Side-chain substitutions in a nanobody directed at a bacterial acetyltransferase

The target was a bacterial acetyltransferase with the sequence: MIRSIEPDETSAALALAAATGLFQPHETEVLAQMLSEHFNGETDRQDLWLVDDDDDELVGIAYVAPERMTEGTWNLYLIGIHPDRQRQGRGAALIAHVEQMLAKRGVRVLLVETSGTESFEYVRAFYRQSGYDEEARIREFYTAGVDKIVFRKAIVAPVK

The starting binder was a nanobody, numbered sequentially along its chain: EVKLVESGGGLVQPGGSLRLSCAASGFTFNTFLTGWYRQTPGKQRDLVADIFRSGSINYGDSVKGRFTISRDNTKNTVYLQMNSLKPEDTAVYYCARAEFPFGPLHVYWGQGTQVTVSS

All structures and effects on binding described here were computed, not measured.

The first round tried F32W in CDR1 of the starting design, which had no reliable placement on the target. The substitution was predicted to compromise binding. The variant could not be placed either, so no contacts explained the loss.

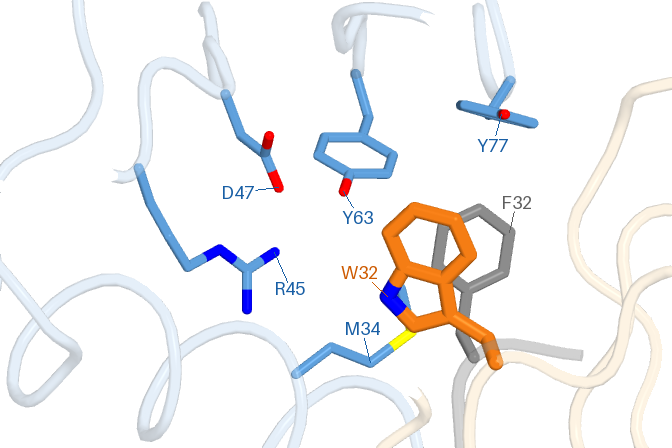
F32W is shown with target M34, Y63 and Y77, with the old side chain gray, the new one orange and target residues blue. Here and below, any dashes link polar atoms that lie close in one sampled model; some don't hold up in repeat predictions, and the text doesn't count them.

The second round made F52M in CDR2, again with no known contacts for the old residue. The predicted effect on binding was positive, and the variant became the parent, the design on which further substitutions were made. M52 lay against target Q33, M34 and E37, a helical surface that flexible methionine may have fitted better than a rigid ring.

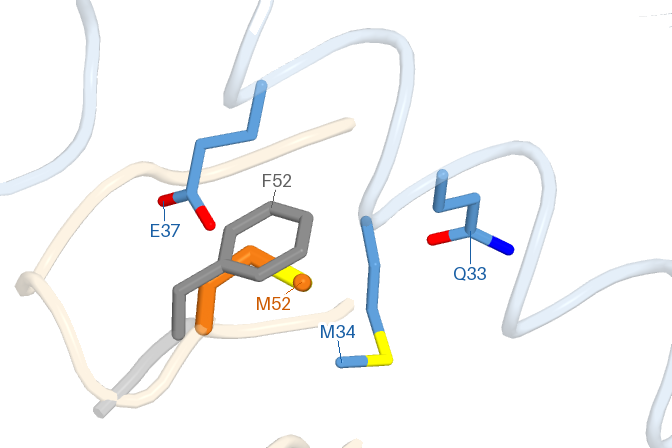
F52M is shown with target Q33, M34 and E37.

The third round combined F32W, L33F and P104R. F32 had touched target M34, Y63 and Y77, L33 target V30, and P104, in CDR3, target L22 and F23. The modelled complex was tighter, and all three were kept. W32 added a hydrogen bond to target Y63, F33 stayed on V30, and R104 retained L22 while forming a salt bridge with target E27. These polar contacts may have outweighed a lost hydrogen bond between binder N30 and target E113, but no substitution could be credited individually, and F32W alone had fared poorly in the starting design.

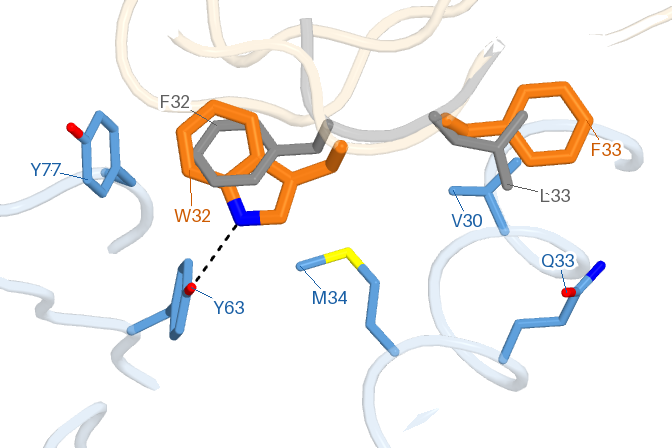
F32W and L33F are shown with target V30, M34, Y63 and Y77.

The fourth round paired I57L in CDR2 with G103L in CDR3. I57 had no persistent contact, and G103 only grazed target Y77, L78, I79 and E113. The pair was predicted to make the binder more potent and was carried forward. L57 remained uninvolved, while L103 packed against target L76, V112 and Y127. Leucine plausibly filled hydrophobic space that glycine had left empty, although it was not tested alone.

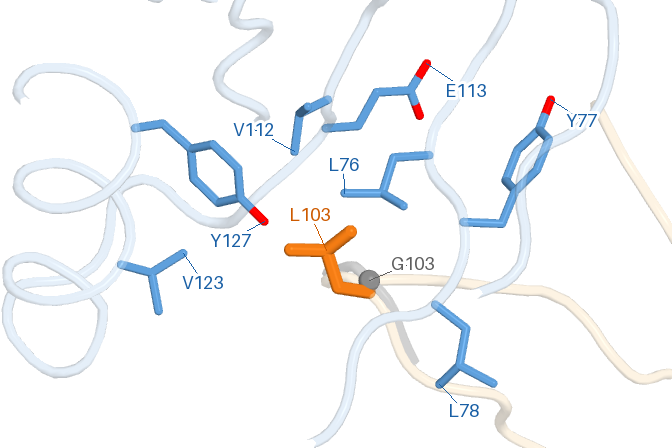
G103L is shown with target L76, V112 and Y127.

The fifth round introduced A98T and V107D in CDR3. A98 had rested on target V30, and V107 against target E27, with which it also made a backbone hydrogen bond. Binding was predicted to be severely compromised, and the parent stood. The variant had no dependable placement, perhaps because aspartate was repelled by E27 or threonine crowded V30.

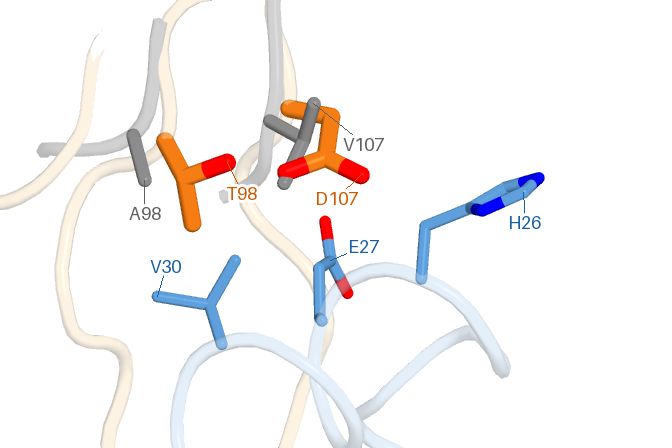
V107D and A98T are overlaid on the parent's pose with target H26, E27 and V30.

The sixth round made N30M, R53G and V107H. N30 had brushed target E67, R68 and Y77, R53 lay near the similarly charged target R68, and V107 adjoined target E27. The computed effect was strongly negative, and the set was dropped. No trustworthy complex emerged, so any relief of charge repulsion was apparently outweighed.

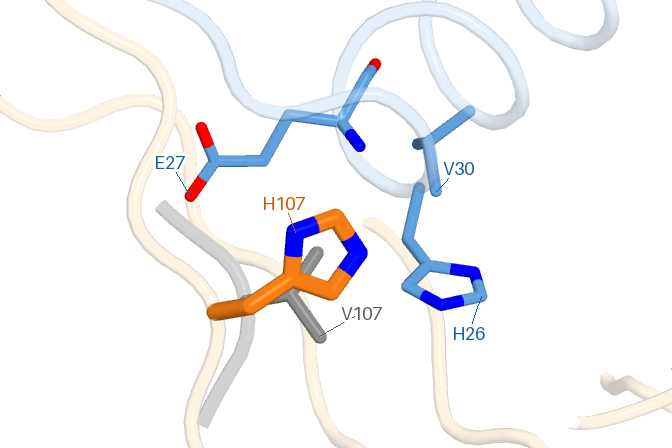
V107H is overlaid on the parent's pose with target H26, E27 and V30.

The seventh round tried F27S, N30H and S54N. F27 had lightly touched target F141 and Y142, N30 had the same marginal contacts as before, and S54 hydrogen-bonded to target E37. The modelled complex was weaker, leaving the parent in place. S27 lost contact, H30 grazed target R68, and N54 bonded to the target E42 backbone and touched T43. Losing the E37 bond was one possible cause among several.

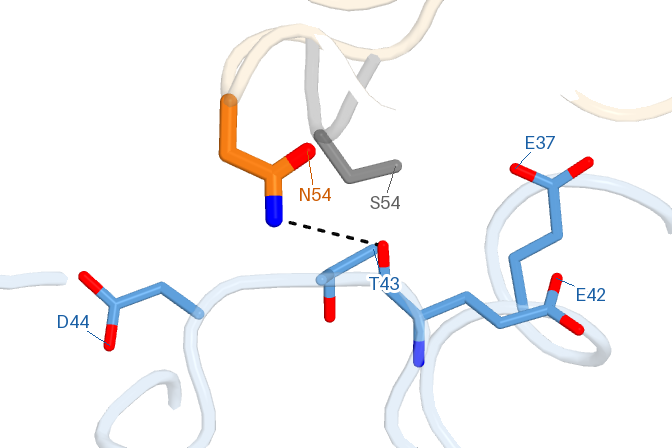
S54N is shown with target E37, E42 and T43.

The eighth round combined R53V, L105Y and V107Y. R53 and V107 had neighboured target R68 and E27 respectively, while L105 nestled among target F23, E27, V30 and L31. The binder was predicted to be far less potent, and the variant was discarded. It found no convincing placement, possibly because two tyrosines were too bulky for sites that had held aliphatic side chains.

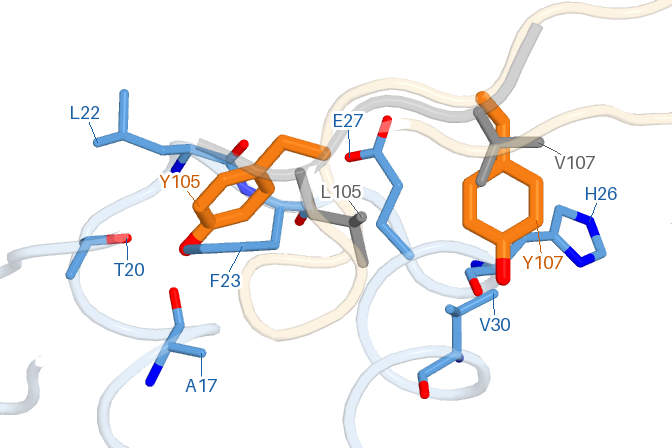
L105Y and V107Y are overlaid on the parent's pose with target F23, E27 and V30.

The ninth round made W32M, S56R and N58S. All three old residues had formed hydrogen bonds, W32 to target Y63, S56 to target E37 and E42, and N58 to target Q33. Binding was expected to suffer greatly, and none was kept. With no reliable complex to inspect, loss of those bonds remained only a plausible explanation.

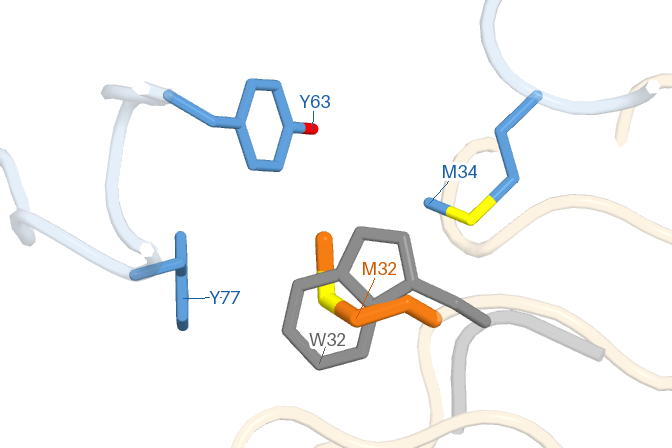
W32M is shown with target M34, Y63 and Y77.

The tenth round tested P101L in CDR3, where proline had just reached target Y142. The predicted effect was about neutral, and the parent was retained. Leucine packed more fully on Y142, but contacts elsewhere were both gained and lost, perhaps cancelling out.

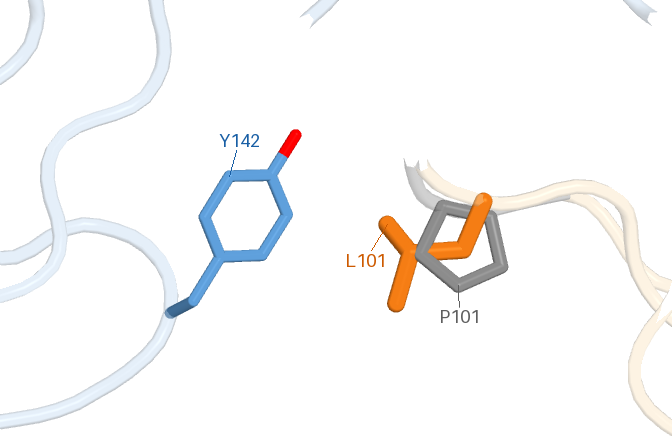
P101L is shown with target Y142.

The eleventh round joined P101L with T34S and E99I. Neither T34 nor E99 had steadily touched the target, and P101 still grazed target Y142. The modelled complex was tighter, and this variant became the parent. L101 again packed on Y142, while S34 and I99 made no lasting contact. Because P101L alone had been neutral, the gain seemed to need at least one of its companions, although the contacts did not reveal why.

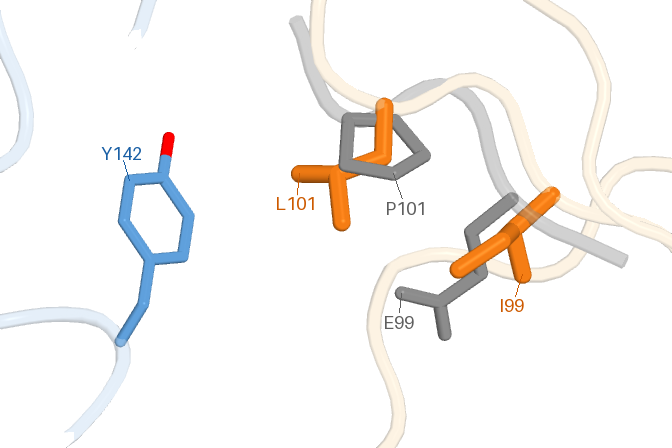
P101L and E99I are shown with target Y142.

The twelfth round introduced M52R, R53V and V107S. M52 had packed against target M34 and E37, R53 against target R68, and V107 against target E27 and V30. The set was predicted to make the binder much less potent and was rejected. The variant could not be positioned reliably, and lost nonpolar packing at 52 or 107 may have contributed.

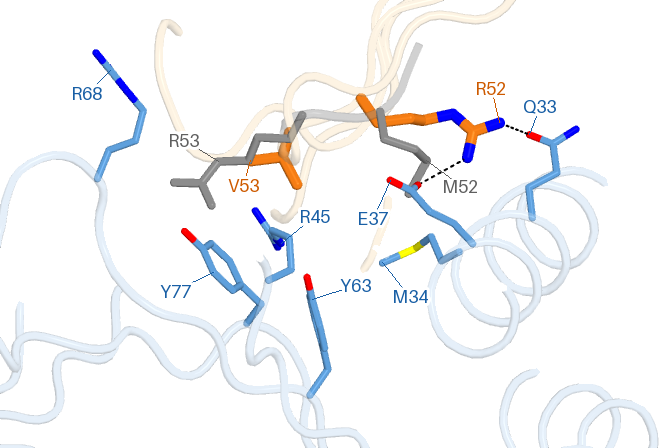
M52R and R53V are shown with target M34, E37 and R68.

The thirteenth round tried F33W, where phenylalanine had covered target V30, Q33 and M34. Binding was predicted to be impaired, so F33 stayed. Tryptophan kept V30 and M34 but lost Q33, and binder Y37 and M52 lost contacts on the same helix, suggesting that the larger ring displaced its neighbours.

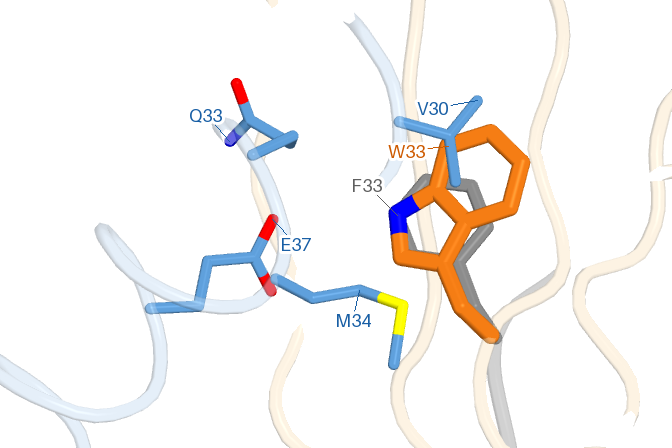
F33W is shown with target V30, Q33 and M34.

The fourteenth round combined F33N, L57I and F102L. F33 had lain on that helix, L57 had no stable contact, and F102 sat against target T114, S115, F120 and Y142. The computed effect was strongly negative, and the parent remained. No credible complex was obtained, conceivably because two aromatic packing surfaces were removed together.

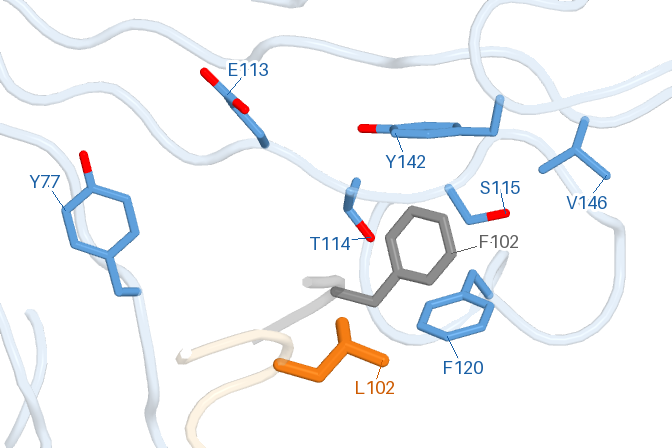
F102L is overlaid on the parent's pose with target T114, S115, F120 and Y142.

The fifteenth round made L105N. Leucine had packed against target L31 and M34, with its backbone hydrogen-bonded to that of target L22. The complex was predicted to be far weaker, and the substitution was not kept. The binder lost its defined placement, suggesting that a polar amide of similar size could not replace leucine in this hydrophobic site.

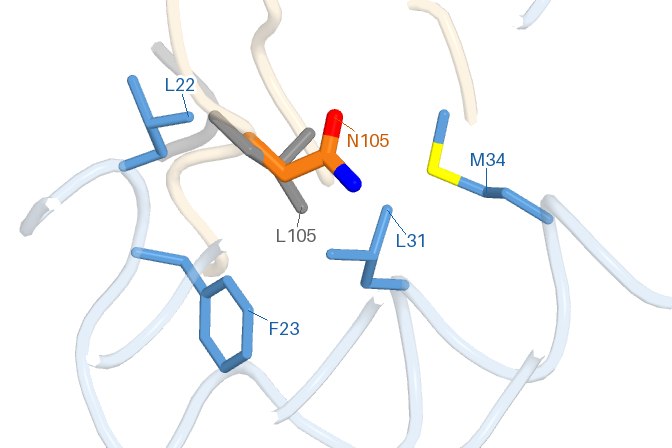
L105N is overlaid on the parent's pose with target L22, F23, L31 and M34.

The best design came from the eleventh round and was predicted to bind far better than the start, with a confidently modelled interface. It carried F32W, L33F, T34S, F52M, I57L, E99I, P101L, G103L and P104R, giving the sequence: EVKLVESGGGLVQPGGSLRLSCAASGFTFNTWFSGWYRQTPGKQRDLVADIMRSGSLNYGDSVKGRFTISRDNTKNTVYLQMNSLKPEDTAVYYCARAIFLFLRLHVYWGQGTQVTVSS

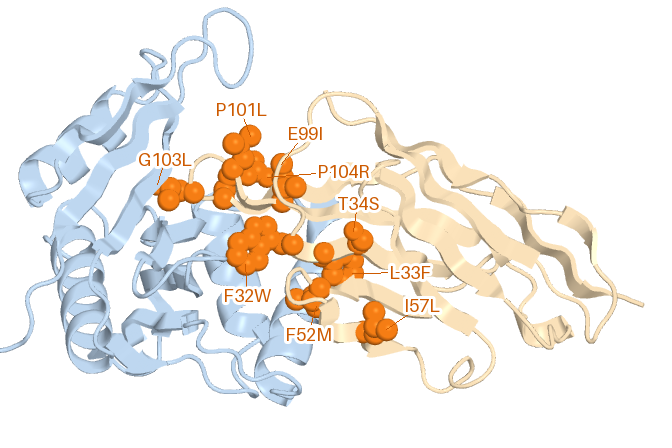
The final complex is shown with the target pale blue, the binder pale orange and the substituted side chains as orange spheres.

Overall, the predictions favored a largely hydrophobic CDR3. In the best design, binder F100 lay among target M34, W49, Y63, Y77 and L78, F102 against target F120 and Y142, L103 against target L76, V112 and Y127, and L105 against target L31 and M34. Beside them, binder R104 and V107 engaged target E27. The target helix spanning E29 to E37 was met by binder F33 and M52 and by framework Y37, R45, L47 and W109, while binder W32 reached target Y63 and Y77.

Single substitutions gave the clearest predicted preferences: methionine over phenylalanine at binder position 52, phenylalanine over tryptophan at 33, and leucine over asparagine at 105. The predictions also disfavored every variant that replaced V107, as well as those that removed the F102 ring or altered the polar CDR2 residues S54, S56 and N58, although these changes were only tested in combinations.